# Mutating a minibinder against cytochrome C

The starting design is a helical minibinder of 69 residues that rests its first two helices against cytochrome C. All structures and outcomes here are computed rather than measured, with each effect judged from a predicted model of the interface.

Target sequence: MHVISWGLISLLSVSLYAAPSGETLFQGNCVTCHDYTKTLSAPAIKEIQARYKNVFQTKEAFVSFTVRWLNAPDAKRAILQDAVKKFELMPTIGVDQESLEAIAEFLYDGSF

Starting design: SKEKEEAYYFFLKNKFYIIRLYKKYPSKQLQRMLDAFNYREKELSKSEEFQKVKAKYEKEFAKLDAKLN

Computed backbone of the complex, before any changes:
């Protein structure tokens, strides 16, 4: 008695697509206004990182707030209230959630 | 490189939207942002790779601009 098994071996299509890194996304979306070390038209990223790390005790809290901020900037929720007064509220940058997370992780992990 | 092309594309896309926002709602904040974009574009334009990316997407942004009006 022959059992015919129709096992279709799915060839995994290995996508070489790689999402942009947090650094690449920062370079394209953020650095124009947020210099790494100089506060010119917006707070320097080094200052933002230091002040956020003073407020948030974990990477998870830091990243969660940063994603929420980038998605919907709100003057009432700003960590850098002095910067909002000086430079006004930053606009939304119009990138997807995964990209916001990558940017926020780069902001936490980066050496500025 | 692919990473540089992606960063240049994001820069151009953001500049496109800031210009449109300024035209609709002019403000000192948006003018300062445009000044920052113009300054950085002057530096980026020294790169042949940036010029190629700008040319590659120029028609796409022109079509999008017409569609959004």
């Amino acid at each position: 008695m022959h059992v015919i098994s129709w096992g279709l071996i799915s060839l995994l299509s290995v996508s070489l697509y790689a999402a942009p890194s947090g650094e690449t996304l920062f370079q394209g979306n953020c650095v124009t206004c947020h210099d790494y070390t100089k506060t010119l038209s917006a707070p320097a990223i080094k200052e933002i990182q230091a002040r956020y790390k003073n407020v948030f005790q974990t990477k998870e809290a830091f990243v969660s707030f940063t994603v929420r901020w980038l998605n919907a900037p709100d003057a009432k929720r700003a960590i850098l209230q002095d910067a909002v007064k000086k430079f006004e509220l930053m606009p939304t940058i119009g990138v997807d959630q995964e990209s916001l997370e990558a940017i926020a992780e780069f902001l936490y992990d980066g050496s500025f | 490189s692919k990473e540089k092309e992606e960063a240049y594309y994001f820069f151009l896309k953001n500049k496109f939207y800031i210009i449109r926002l300024y035209k609709k709602y002019p403000s000192k904040q948006l003018q300062r942002m445009l000044d920052a974009f113009n300054y950085r574009e002057k530096e980026l334009s020294k790169s042949e790779e940036f010029q190629k990316v700008k040319a590659k997407y120029e028609k796409e942004f022109a079509k999008l601009d017409a569609k959004l009006n």

On helix 1, binder F10 lies against target P20, L25, G28 and N29, while binder E6 meets target P20 and binder A7 meets target Q27. Binder F11 shares a backbone hydrogen bond with target G28, and binder N14 hydrogen-bonds to target G28 and N29.

On helix 2, binder A36, F37 and R40 gather around target T32, with R40 also hydrogen-bonding to target Q27. Binder Q29 and M33 reach the target loop that carries E88, L89 and P91.

Each candidate is made from the template, the best design so far, and compared with it. Mutations always refer to the binder.

## 1. What does E3Q do near the start of helix 1?

Predicted binding is far weaker. Binder E3 only grazes target T24, yet with glutamine the binder has no reliable placement. The mutation removes a negative charge, but so faint a contact does not explain the loss.

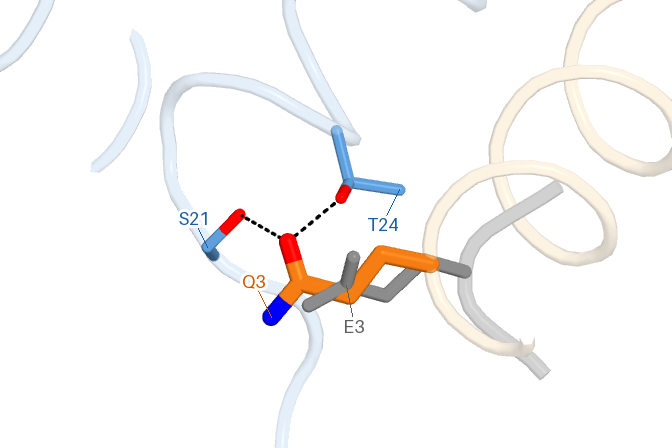
E3Q near target S21 and T24, with the old side chain in gray, the new one in orange and target residues in blue. Here and below, any dashes link polar atoms that lie close in one sampled model; the description keeps to bonds found in a majority of the models.

## 2. How does F10V fare within the helix 1 contact patch?

The candidate ranks far worse. The binder's F10 ring spans target P20, L25, G28 and N29, whereas the valine version cannot be placed with confidence. Valine is short and branches at its beta carbon, so it may fit this surface and the helix poorly.

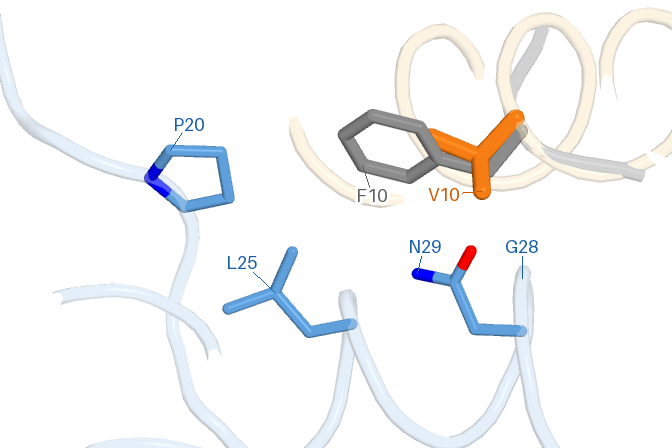
F10V laid onto the template's pose, with target P20, L25, G28 and N29.

## 3. What follows when N14Q lengthens an amide side chain?

Predicted affinity is much higher, and this candidate becomes the template. Binder N14 hydrogen-bonds to target N29 and the backbone of G28. Q14 gives up the G28 bond, keeps the one to N29, packs against target N29 and I93, and bonds to the I93 backbone. The extra methylene probably lets the amide bridge the target's helix and its neighboring loop.

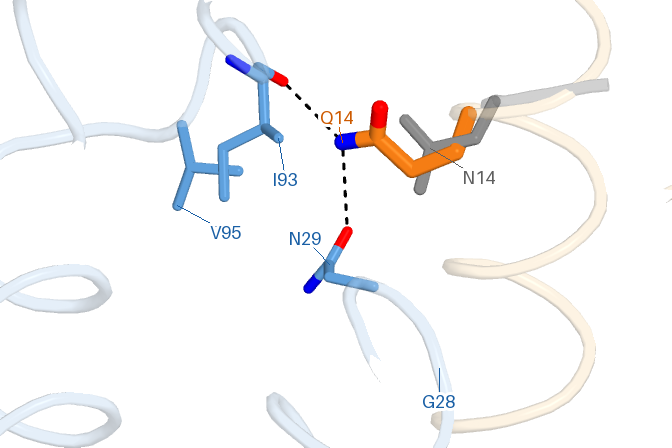
N14Q with target G28, N29, I93 and V95.

## 4. What comes of changing both contact helices with F10L+Q29G?

The pair is computed to be strongly unfavorable. Binder L10 keeps target L25 and G28 and adds T24, but loses P20 and N29. On helix 2, binder Q29 lies against target E88 and bonds to the L89 backbone, while G29 offers just a backbone hydrogen bond to E88.

New contacts elsewhere, including binder L21 with target P91, do not compensate. Glycine may loosen the helix, but either mutation could be responsible.

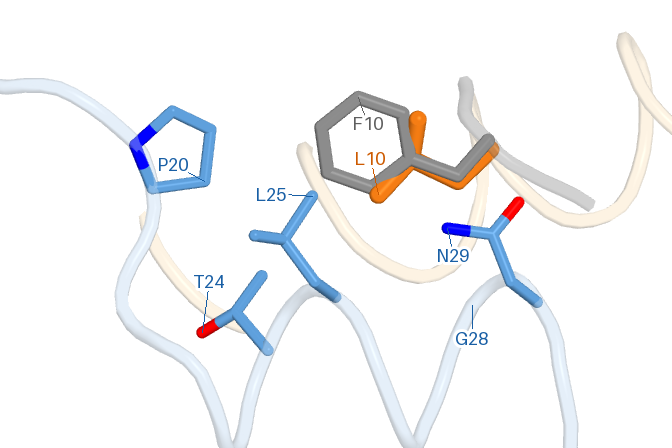
F10L with target P20, T24, L25, G28 and N29.

## 5. How does the added polarity of A7E+F37Y play out?

Predicted binding is essentially unchanged, so the template stays. Binder A7 merely brushes target T24, Q27 and G28, while the longer E7 settles against Q27. Binder Y37 rests on target T32 as phenylalanine does, and binder R32 gains a hydrogen bond to the backbone of target F87. Both mutations may be tolerated, or their effects may cancel.

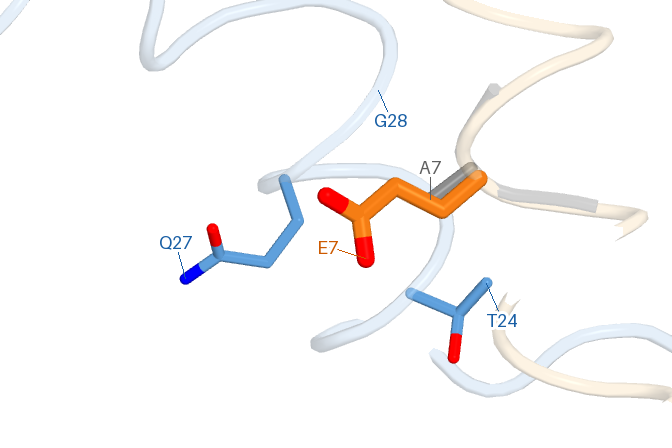
A7E beside target T24, Q27 and G28.

## 6. What is the effect of A36I+F37Q on helix 2?

This candidate ranks far worse, and its position on the target is uncertain. In the template, binder A36 lightly touches target T32 and C33, and binder F37 leans on T32. Isoleucine could crowd the site, and glutamine removes an aromatic face, but the pair does not separate these possibilities.

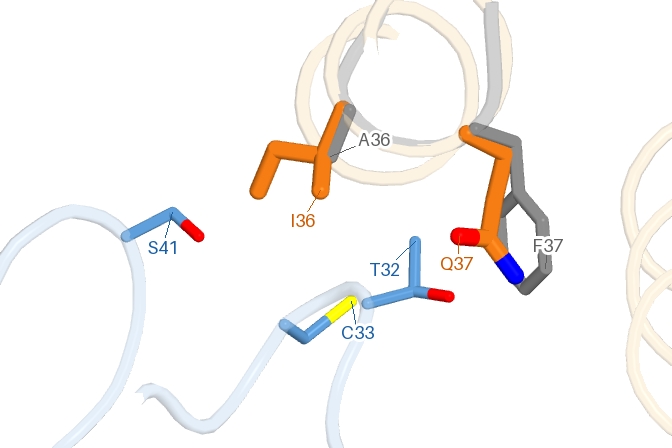
A36I+F37Q laid onto the template's pose, with target T32, C33 and S41.

## 7. What happens when R32K exchanges one positive side chain for another?

Predicted affinity is much lower. Binder R32 forms a salt bridge with target E88 in the template, whereas K32 makes no lasting contact. Charge alone seems insufficient, perhaps because arginine reaches farther and can donate hydrogen bonds in more directions.

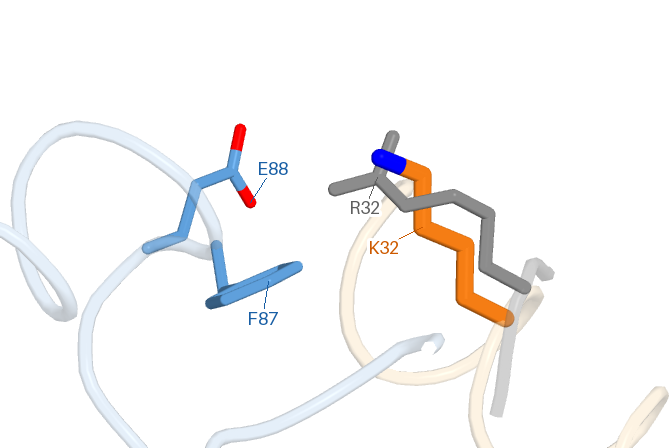
R32K with target F87 and E88.

## 8. How does F10I, an aliphatic group in place of a ring, compare?

The mutation is computed to be highly unfavorable. Binder I10 retains target L25 and G28 but loses P20 and N29, and the backbone hydrogen bond between binder F11 and target G28 disappears. Isoleucine shares valine's beta branch, which suggests that bulk close to the backbone hinders the approach of the helices.

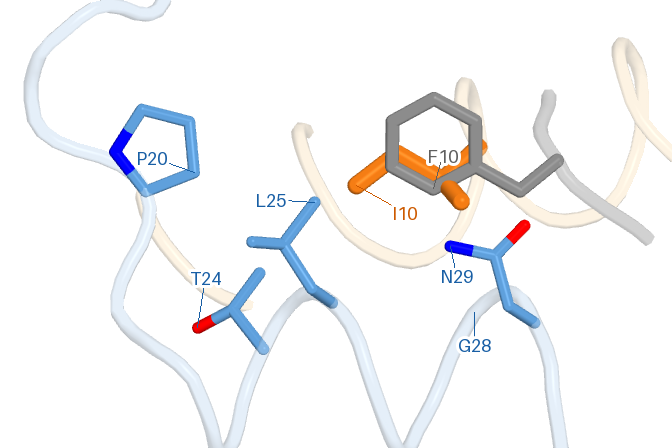
F10I among target P20, T24, L25, G28 and N29.

## 9. Where does F11W+R32A leave the design?

Predicted binding is much weaker, with no dependable model of the complex. In the template, binder F11 bonds through its backbone to target G28, and binder R32 pairs with target E88. Alanine cannot make that salt bridge, a plausible cause given R32K, so the effect of the larger tryptophan remains unknown.

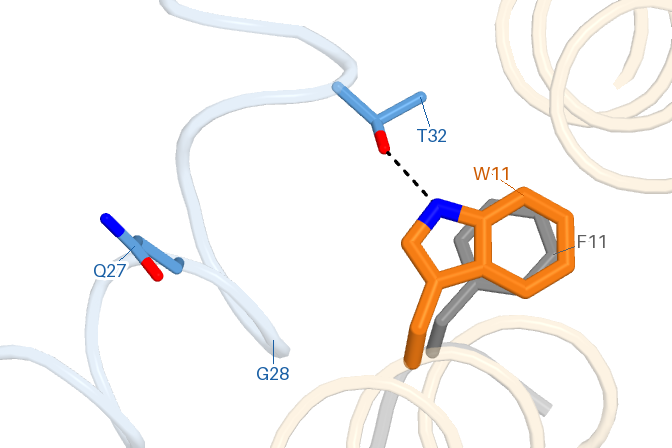
F11W near target Q27, G28 and T32.

## 10. What does the hydrophobic swap F37I bring?

It ranks far worse. Binder F37 sits against target T32, but with isoleucine no convincing binding arrangement emerges. Hydrophobicity is apparently not enough here, and a flat ring may cover the threonine in a way that a short, branched chain cannot.

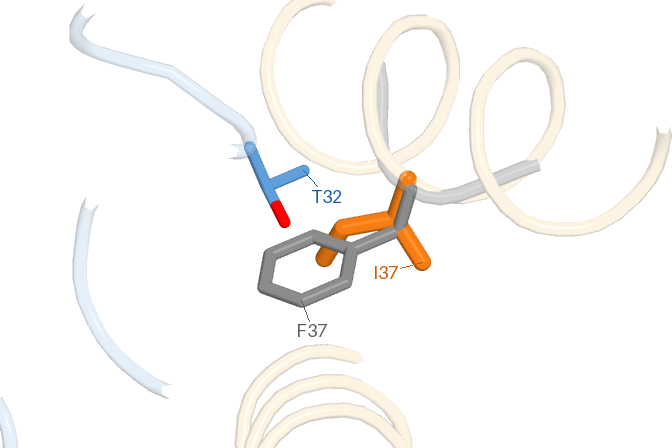
F37I laid onto the template's pose, beside target T32.

## 11. How do the leucines of E6L+F11L perform?

Predicted affinity is about level, and neither mutation is kept. Binder L6 contacts target P20 as E6 does, and binder L11 preserves the hydrogen bond to target G28, which uses only backbone atoms. Binder A7 gains packing against target Q27, and binder Y17 against target T92 and G94, while binder R40 leaves target T32. The ring at position 11 appears dispensable in this pairing.

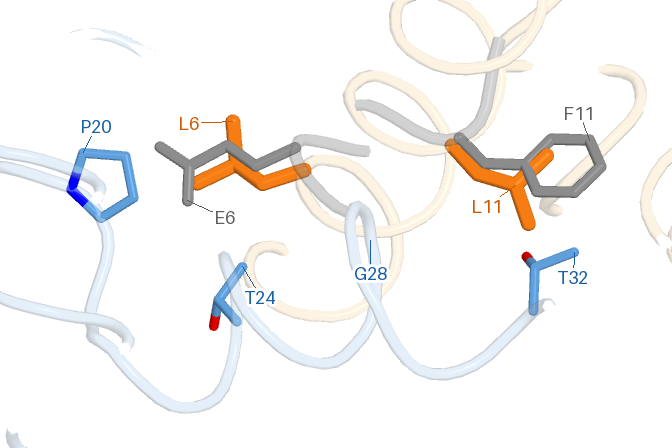
E6L+F11L with target P20, T24, G28 and T32.

## 12. What results from the neighboring mutations E6I+A7E?

Predicted binding is stronger, making this the new template. Binder I6 covers target T24 as well as the P20 that E6 touches, and binder E7 packs against target Q27, which alanine only skims. Binder R32 gains a hydrogen bond to the backbone of target F87, while binder F10 loses target P20.

Isoleucine plausibly suits the proline ring and threonine methyl group. A7E also appears in the neutral candidate 5, which hints at a role for I6, but neither mutation is tested alone.

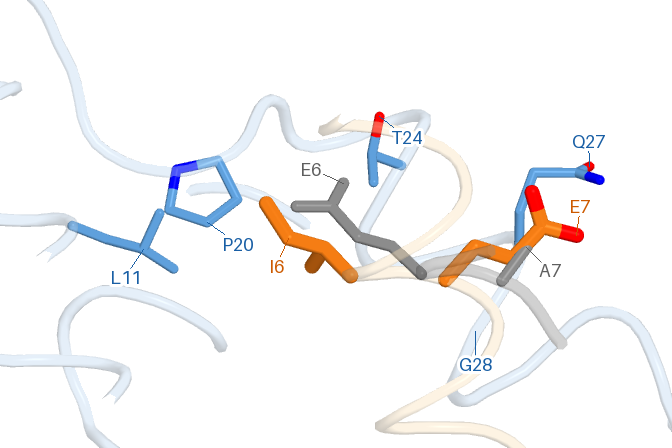
E6I+A7E with target P20, T24, Q27 and G28.

## 13. How does the template respond to F10L+F16Y?

The pair is computed to be favorable, and both mutations are carried forward. Binder L10 touches target L25, G28 and N29, just as F10 does by now, and neither F16 nor Y16 of the binder holds a steady contact. The contacts therefore do not explain the gain.

F10L is also part of the much poorer candidate 4. Here binder Q29 is intact and binder I6 covers target P20, either of which might account for the difference, as might Y16.

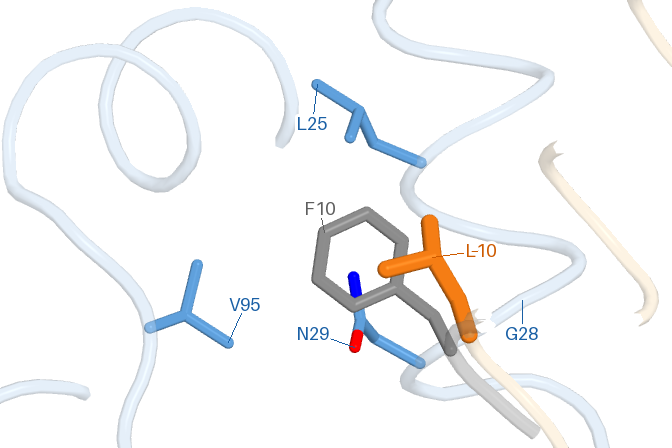
F10L with target L25, G28, N29 and V95.

## 14. What does I6E+D65L do at opposite ends of the chain?

Predicted affinity is far lower. Back as glutamate, binder position 6 keeps target P20 but loses T24, and position 65 on helix 3 has no stable target contact in either form. Binder E7 loses its hydrogen bond to target Q27, and binder L10 and Q14 stop packing against target N29, though they pick up target T24 and I93 respectively. Losing I6 is a likely cause, but an indirect effect of D65L cannot be excluded.

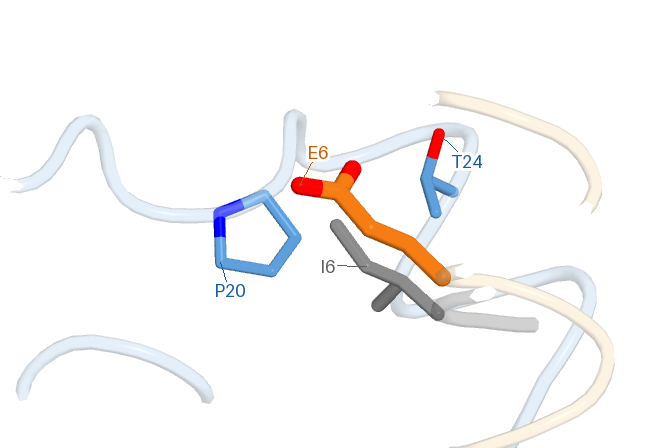
I6E beside target P20 and T24.

## 15. What happens when E7L+R40L replaces two charged residues?

The candidate ranks far worse and has no trustworthy pose. In the template, binder E7 packs against and hydrogen-bonds to target Q27, and binder R40 rests on target T32. A leucine side chain can neither form that bond nor match arginine's reach, so either change may contribute.

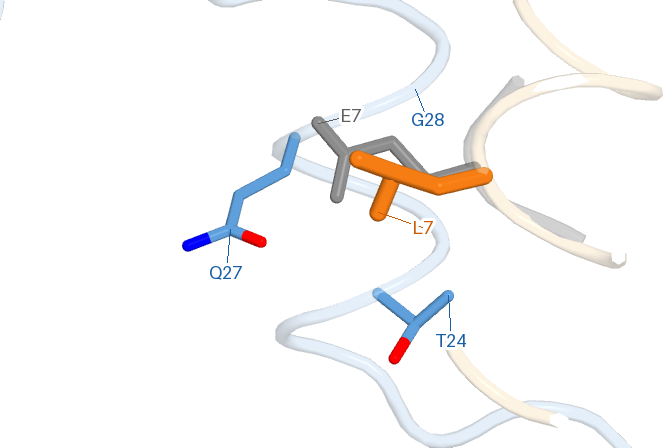
E7L near target T24, Q27 and G28.

## 16. How does F37H, with its smaller polar ring, fare?

Predicted binding is weaker, and the template stands. Binder H37 only grazes target T32, where F37 packs. Hydrogen bonds from binder E7 to target Q27 and binder F11 to target G28 are lost, as is binder L10's contact with target N29. New bonds from binder Q14 to the target N29 backbone and binder Y17 to target T92 do not make up for this. The setback is milder than with F37I, consistent with a preference for a ring.

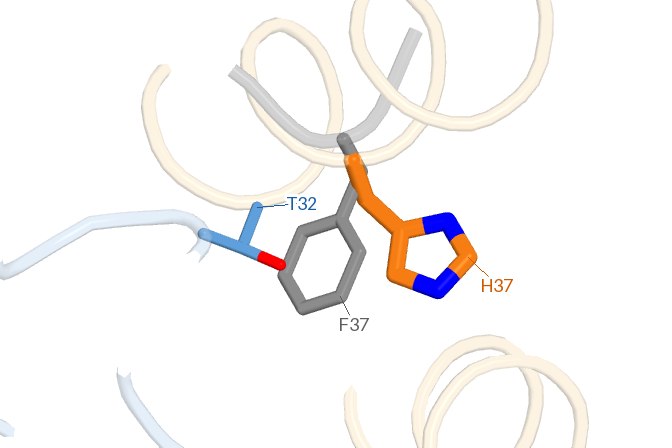
F37H beside target T32.

## What does this target want from a binder?

The best design is candidate 13, which carries E6I+A7E+F10L+N14Q+F16Y. It ranks far better than the start, and its interface is predicted with confidence.

Final design: SKEKEIEYYLFLKQKYYIIRLYKKYPSKQLQRMLDAFNYREKELSKSEEFQKVKAKYEKEFAKLDAKLN

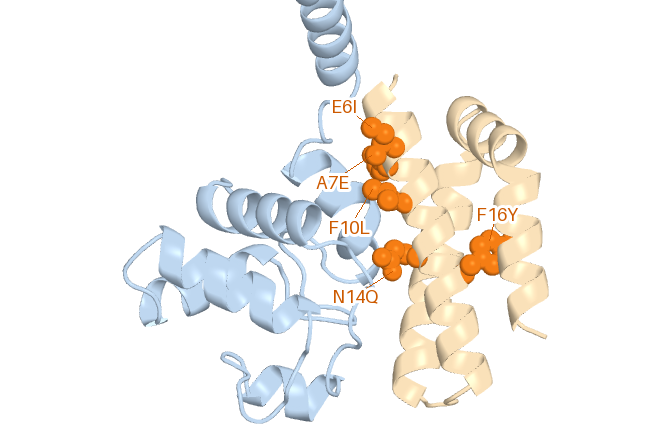
The final complex, with the target in pale blue, the binder in pale orange and side chains that differ from the start as orange spheres.

On helix 1, the predictions most clearly favor glutamine at binder position 14, linking target N29 to the I93 backbone. They also favor binder I6 against target P20 and T24 together with binder E7 at target Q27. Binder position 10 suits phenylalanine or, in the final setting, leucine, lying across target L25, G28 and N29. Binder position 11 keeps its backbone bond to target G28 with either of those residues.

On helix 2, the predictions favor arginine at binder position 32, near target F87 and E88, and a six-membered aromatic ring at binder position 37, against target T32. Binder Y17, L21, Q29 and M33 line the target loop from E88 to I93, and binder A36 and R40 flank target T32, though none of these is tested alone.

The predictions disfavor beta-branched residues at binder position 10, lysine at 32, isoleucine or histidine at 37 and, for unclear reasons, glutamine at 3. Glycine at 29, isoleucine at 36 and leucine at 7 or 40 are less certain warnings, since each appears only alongside another mutation. Overall, modelled binding to this target seems to depend on side-chain reach and shape, even when charge or hydrophobic character is conserved.